Side-chain swaps in a minibinder against UPF0102 protein H0U97_09975

Target, UPF0102 protein H0U97_09975 from Pseudomonadota: MGKTQERGRWAEDLAVRHLRGLGLKELHRNYLCRGGEIDIIMQEKATLVFIEVRYRRSGLYGGACETLGATKKARLLRAASHYLWSRRGLVDAPCRFDLVAVEGEPHAPKIEWIKAAFDARG

Starting binder, 90 residues: MKLLKELGKDFSKLSPKEGVKKLAKILKEKGLENSLTGLFEAHKAFAKEEFEKVGDEEKVIDAFIAFFEKIGEGASPEEAVEAFLKVLEE

Computed backbone of the complex, before any changes:
Amino acid sequence: MGKTQERGRWAEDLAVRHLRGLGLKELHRNYLCRGGEIDIIMQEKATLVFIEVRYRRSGLYGGACETLGATKKARLLRAASHYLWSRRGLVDAPCRFDLVAVEGEPHAPKIEWIKAAFDARG
Amino acid sequence: MKLLKELGKDFSKLSPKEGVKKLAKILKEKGLENSLTGLFEAHKAFAKEEFEKVGDEEKVIDAFIAFFEKIGEGASPEEAVEAFLKVLEE
Repeated sequence: MGKTQERGRWAEDLAVRHLRGLGLKELHRNYLCRGGEIDIIMQEKATLVFIEVRYRRSGLYGGACETLGATKKARLLRAASHYLWSRRGLVDAPCRFDLVAVEGEPHAPKIEWIKAAFDARG
Repeated sequence: MKLLKELGKDFSKLSPKEGVKKLAKILKEKGLENSLTGLFEAHKAFAKEEFEKVGDEEKVIDAFIAFFEKIGEGASPEEAVEAFLKVLEE
């Protein structure tokens, strides 16, 4: 397993632990379907939260939220749709798309959770 | 987003073509074409009715993705509707 994959897994693990500590319930990790993927799916009370995890270099300032390209938006929406319809008990749940930005090294990580991160300029 | 939830009730009496046309118009009027959450909630409100009418979950999802891509590109409501229908008709 390459260092990039290890850093991505570490960041996802850290994000899940952080959000669980804040009361969110883990539903799925690395949800994959044809043409779609979501890093983490959690539930905050009644809300389904689809989470993109991003690792950024320490000290690099560029804002926590990058815009999503059209291809990434489509993959995210497709996976969210597939997840929702495969779990019909959840089709009426409110949904939200969040970003968790992880920065730094494993011994001194910084975490930023941005709710509804992709709703402004899209 | 109570408005989008109530719009789902309005869609129940419409054909898929009529429903998606109304959806495209509302998204443009509300300025929601740049909101991932807003687009997805509108999809849910509409797709809940369309799954039963169409009977093919994968096709409905594919049609909505084509629709969302057009909306996200800034295409006209008519172009987005055309993309949706093209996928539904194969």

The site spanned a target helix, a neighbouring strand and the loop holding F118 and D119. The binder's third helix laid L36 and F40 against hydrophobic target residues including L77 and F97, while its fourth faced target R34, R78 and H82. All structures and outcomes here were computed, and none was confirmed by experiment. Each mutant was compared with its parent, the best design up to that point.

Once E41W/K44R was made, the predicted interaction was severely undermined. Binder E41 and K44 had hydrogen-bonded to the backbone of target C95 and A93, respectively. The mutant could not be placed reliably, perhaps because of the added bulk, and neither swap could be blamed alone.

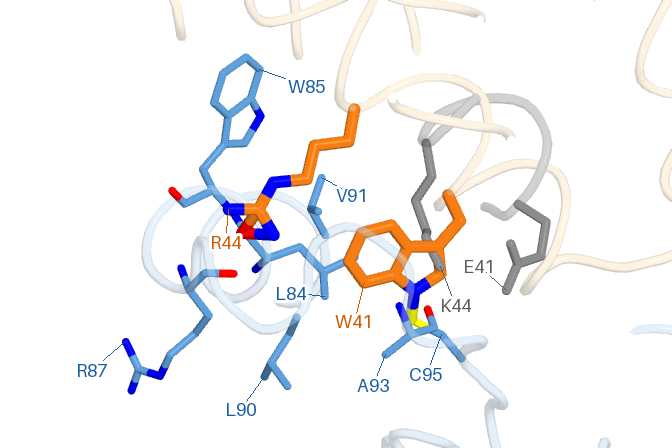
E41W and K44R near target L84, W85, A93 and C95, with old side chains gray, new ones orange and target residues blue. Dashes in these pictures mark polar contacts in a single prediction; only those that persist from model to model count as bonds in the text.

L39M was evaluated for its effect on modelled binding, and the call was neutral. Neither leucine nor the similarly hydrophobic methionine kept a consistent contact with the target, and the starting design remained the parent.

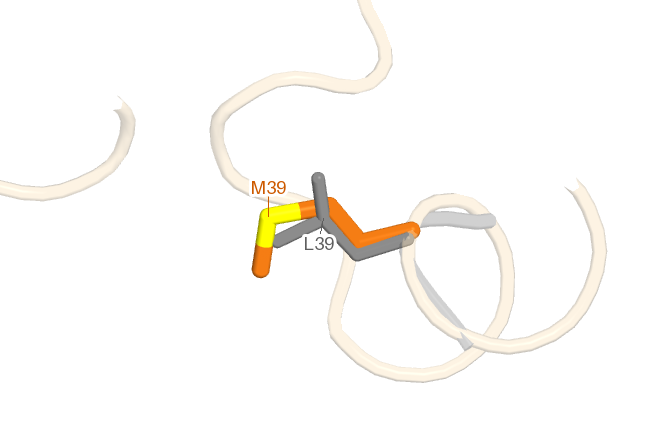
L39M, with no target residue close enough to draw.

The computed interaction of E41G/I65G lost strength against the parent. The glycines gave up the hydrogen bond to target C95 and most of the packing against target L77 and R78. Glycine may also have loosened both helices.

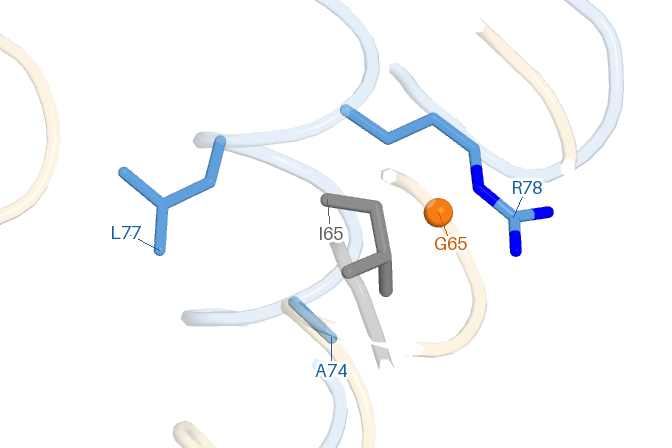
I65G beside target A74, L77 and R78.

With V20I/E57R/I65D, the binder was predicted to grip better, and this mutant became the parent. Binder D65 left target L77 but stayed against R78 and gained a hydrogen bond to H82, plausibly a good setting for an acid. Binder R57 bonded to the backbone of target W85, though near the like charge of R88, and I20 made no lasting contact. The comparison could not apportion the gain.

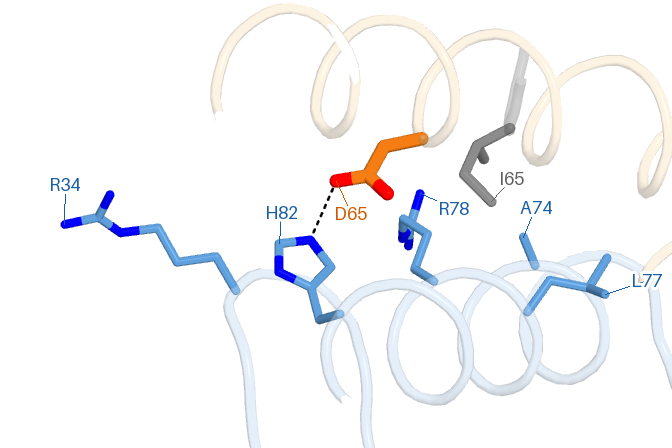
I65D among target R34, L77, R78 and H82.

Expected binding strength for K44M/D65L/E73M seemed lower than for the parent. Binder M44 and L65 still lay against the target but lost the hydrogen bonds to its A93 and H82, while binder E73 had only grazed it. Hydrophobic contact may have been a poor exchange for those bonds.

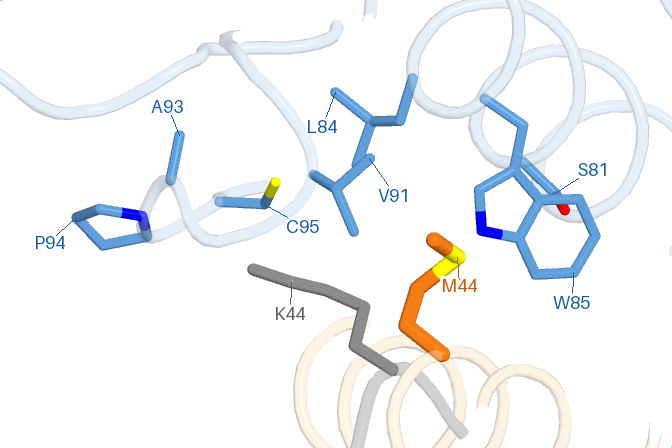
K44M near target S81, L84, W85 and A93.

Once R57E was made, the modelled interaction was preserved, and the parent stood. A salt bridge to target R88 replaced the bond to the W85 backbone. This reversal suggested that the earlier gain had not depended on the arginine.

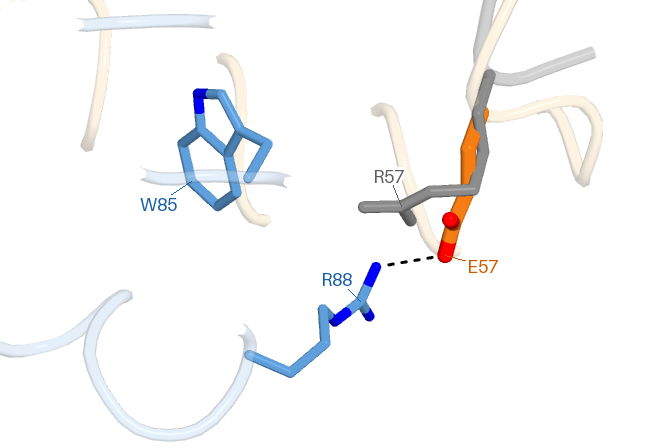
R57E beside target W85 and R88.

For E41I/A47Y/E73V, the call on predicted binding was strongly unfavorable, and no dependable complex emerged. Isoleucine could not reproduce binder E41's hydrogen bond to target C95, and tyrosine may have crowded target W85, where a small alanine had rested.

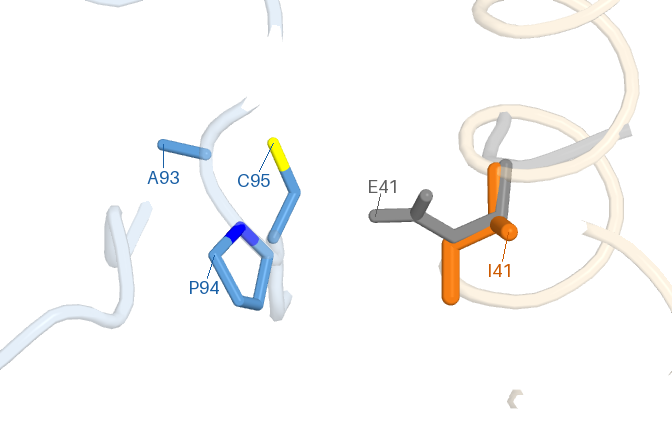
E41I near target A93, P94 and C95.

The computed interaction of S35A/F51R/E69Q lost a great deal of strength. In the parent, these binder positions had supplied a hydrogen bond to target D119, aromatic contact with W85 and a salt bridge to R78. All lost the necessary chemistry together, and the mutant's placement was too uncertain to interpret.

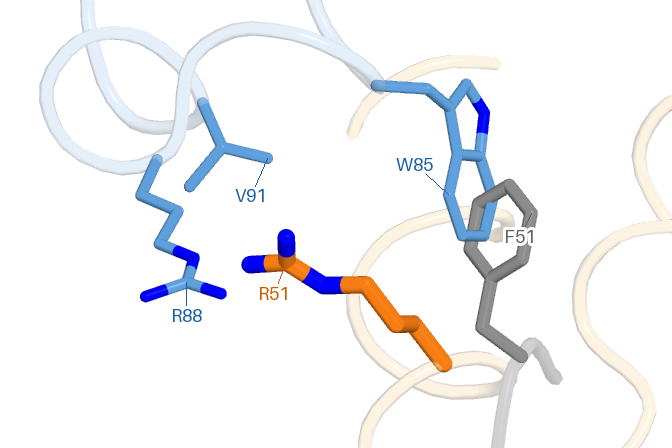
F51R beside target W85, R88 and V91.

With K44W/D65Y, the binder was expected to grip worse. Both rings found target surface, and binder W44 bonded to the backbone of target V91, but hydrogen bonds to target A93, H82 and C95 disappeared. Larger side chains apparently did not compensate.

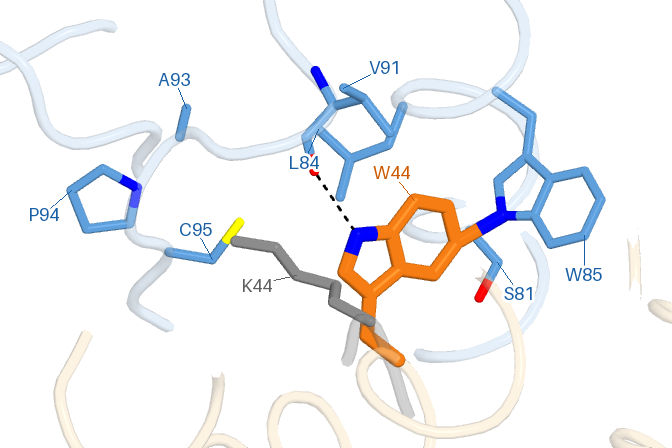
K44W among target S81, L84, W85 and V91.

Predicted binding strength for L39M, tried on this newer parent, seemed unchanged. Methionine only brushed target L77, where leucine had by now settled, and contacts elsewhere were both gained and lost. The swap was not kept.

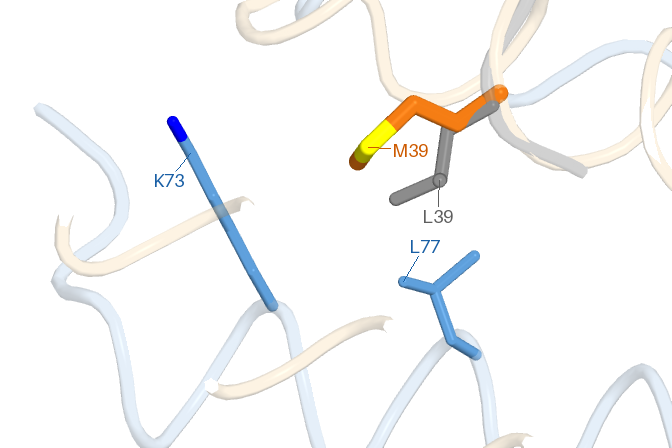
L39M near target K73 and L77.

Once R57E/G72A was made, the modelled interaction was strengthened, and both swaps were carried forward. Binder A72 nestled against target K73 and A74, where glycine had hardly reached, while E57 held no consistent contact. Since R57E alone had been neutral on the same parent, alanine probably supplied the gain, through its methyl contact or a steadier helix.

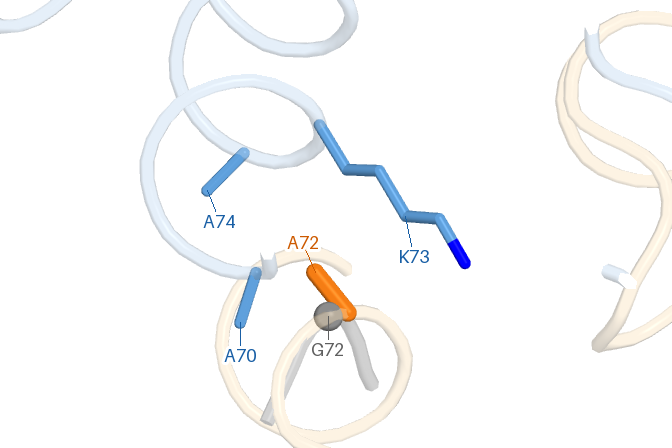
G72A beside target A70, K73 and A74.

S35K/F68W was assessed for computed binding, and the verdict was strongly unfavorable. Binder K35 lost serine's hydrogen bond to target D119 and scarcely met that residue despite its opposite charge. Binder W68 kept target L77 and added A74, but other contacts with target W85 and H82 dropped away. Either swap could have been responsible.

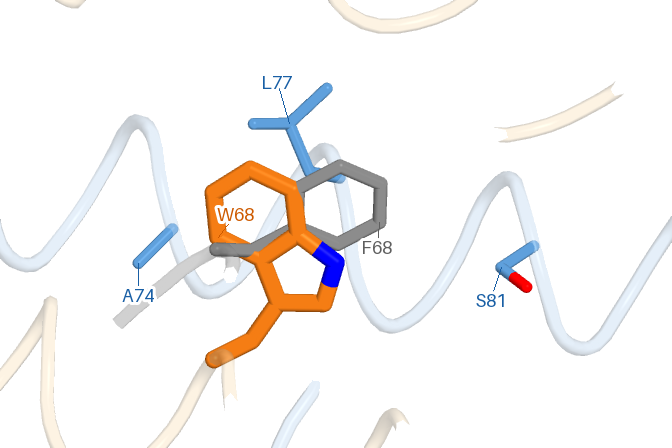
F68W near target A74, L77 and S81.

The predicted interaction of G38H weakened against the parent. Glycine had skimmed target D119, and histidine found no stable partner. Its binder neighbours T37 and L39 lost their respective contacts with target F97 and L77, suggesting that the ring disturbed the local fit.

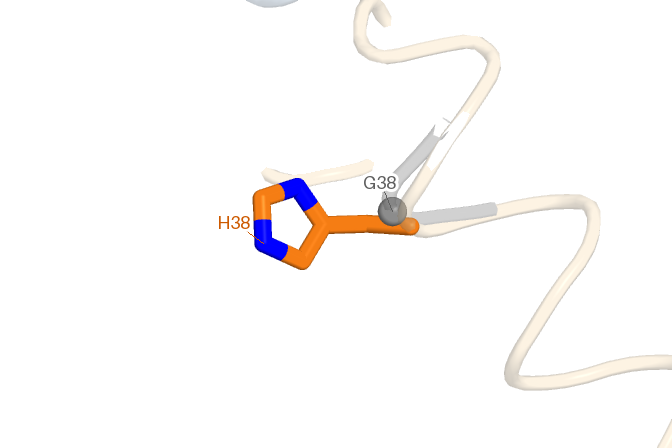
G38H, with no target residue within drawing distance.

With K5N/E41L, the modelled grip was far worse, leaving no trustworthy bound arrangement. Binder K5 had not engaged the target, whereas E41 had lain against target P94 and bonded to the C95 backbone. E41L was therefore the likelier cause, though it was not isolated.

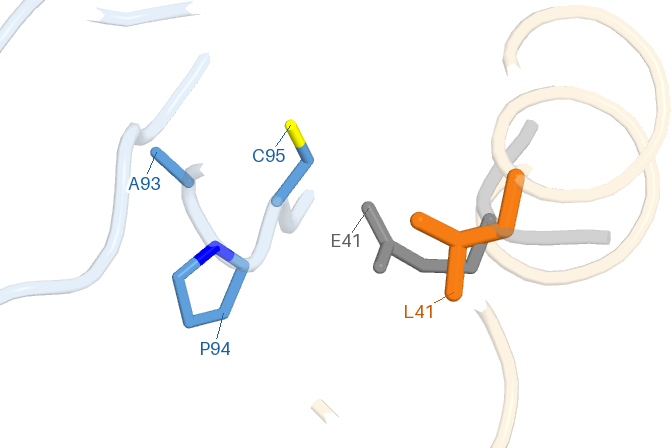
E41L beside target A93, P94 and C95.

Expected binding strength for T37K seemed far lower than for the parent. Threonine had touched target R96 and hydrogen-bonded to F97 and, through its own backbone, D119. The mutant could not be positioned with confidence; a long, positive side chain probably fitted badly beside that arginine.

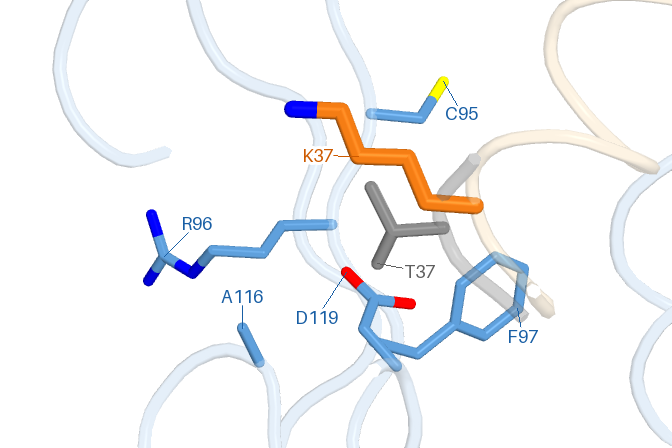
T37K among target C95, R96, F97 and D119.

Once F40H was made, the computed interaction was badly undermined. Histidine retained target A80, L84, C95 and F97 but lost F50, L77 and S81. The smaller, more polar ring presumably filled this largely hydrophobic pocket poorly.

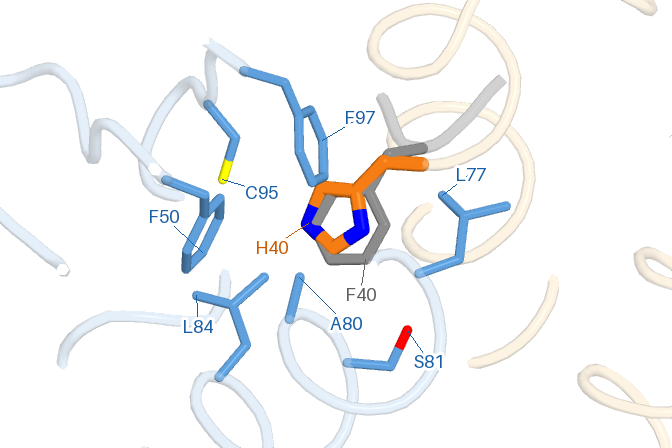
F40H among target F50, L77, A80, L84 and F97.

G19K was evaluated for predicted binding, and the call was favorable, so the swap was kept. Neither residue held a contact with the target. Elsewhere, binder H43 gained a hydrogen bond to target S81, but that had also appeared in weaker mutants, so the contacts did not explain the result.

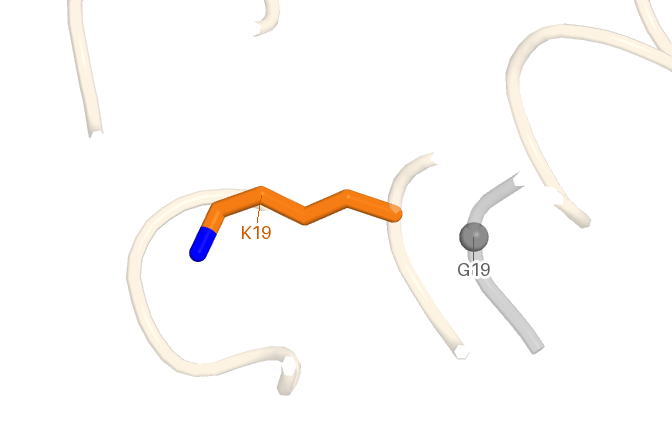
G19K, with no target residue near enough to show.

The best design overall carried G19K/V20I/I65D/G72A, with position 57 back at glutamate, and was predicted to bind far better than the start, with a confidently modelled interface.

Final binder: MKLLKELGKDFSKLSPKEKIKKLAKILKEKGLENSLTGLFEAHKAFAKEEFEKVGDEEKVIDAFDAFFEKIAEGASPEEAVEAFLKVLEE

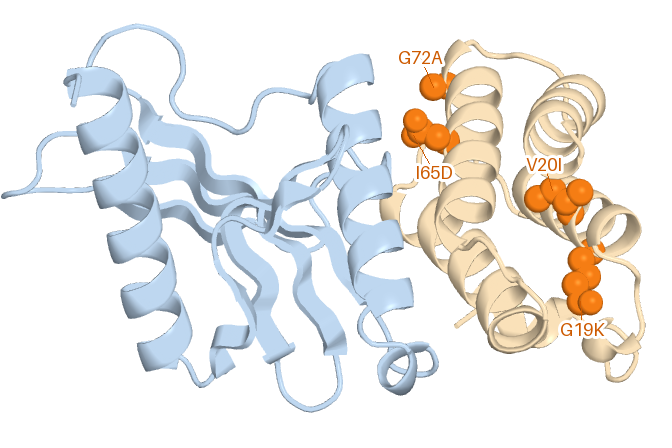
The final complex, with the target pale blue, the binder pale orange and side chains that differ from the start as orange spheres.

The predictions favored a hydrophobic centre, with binder F40 in the pocket formed by target F50, A80, L84, C95 and F97, and binder L36, L39 and F68 covering target L77. Beside it they favored small side chains: binder S35 and T37 bonding to target D119, and glycine at 38. Single swaps argued directly against histidine at 38 or 40 and lysine at 37. Binder E41 and K44 along target A93 to C95, and A47 and F51 against target W85, also looked worth keeping, although they were changed only in combinations. Every mutant that replaced E41 fared worse, yet its hydrogen bond was absent from the final model, so that bond may not be the whole reason.

On the binder's fourth helix, the favored design offered the acids E58, D62 and D65 to the basic patch of target R34 and R78, and had alanine rather than glycine at 72. Binder position 39 tolerated methionine, and 57 either charge. Overall, the predictions favored keeping the central phenylalanine, matching the target's arginines with acids, and avoiding bulky or hydrophobic replacements for the polar residues around that centre.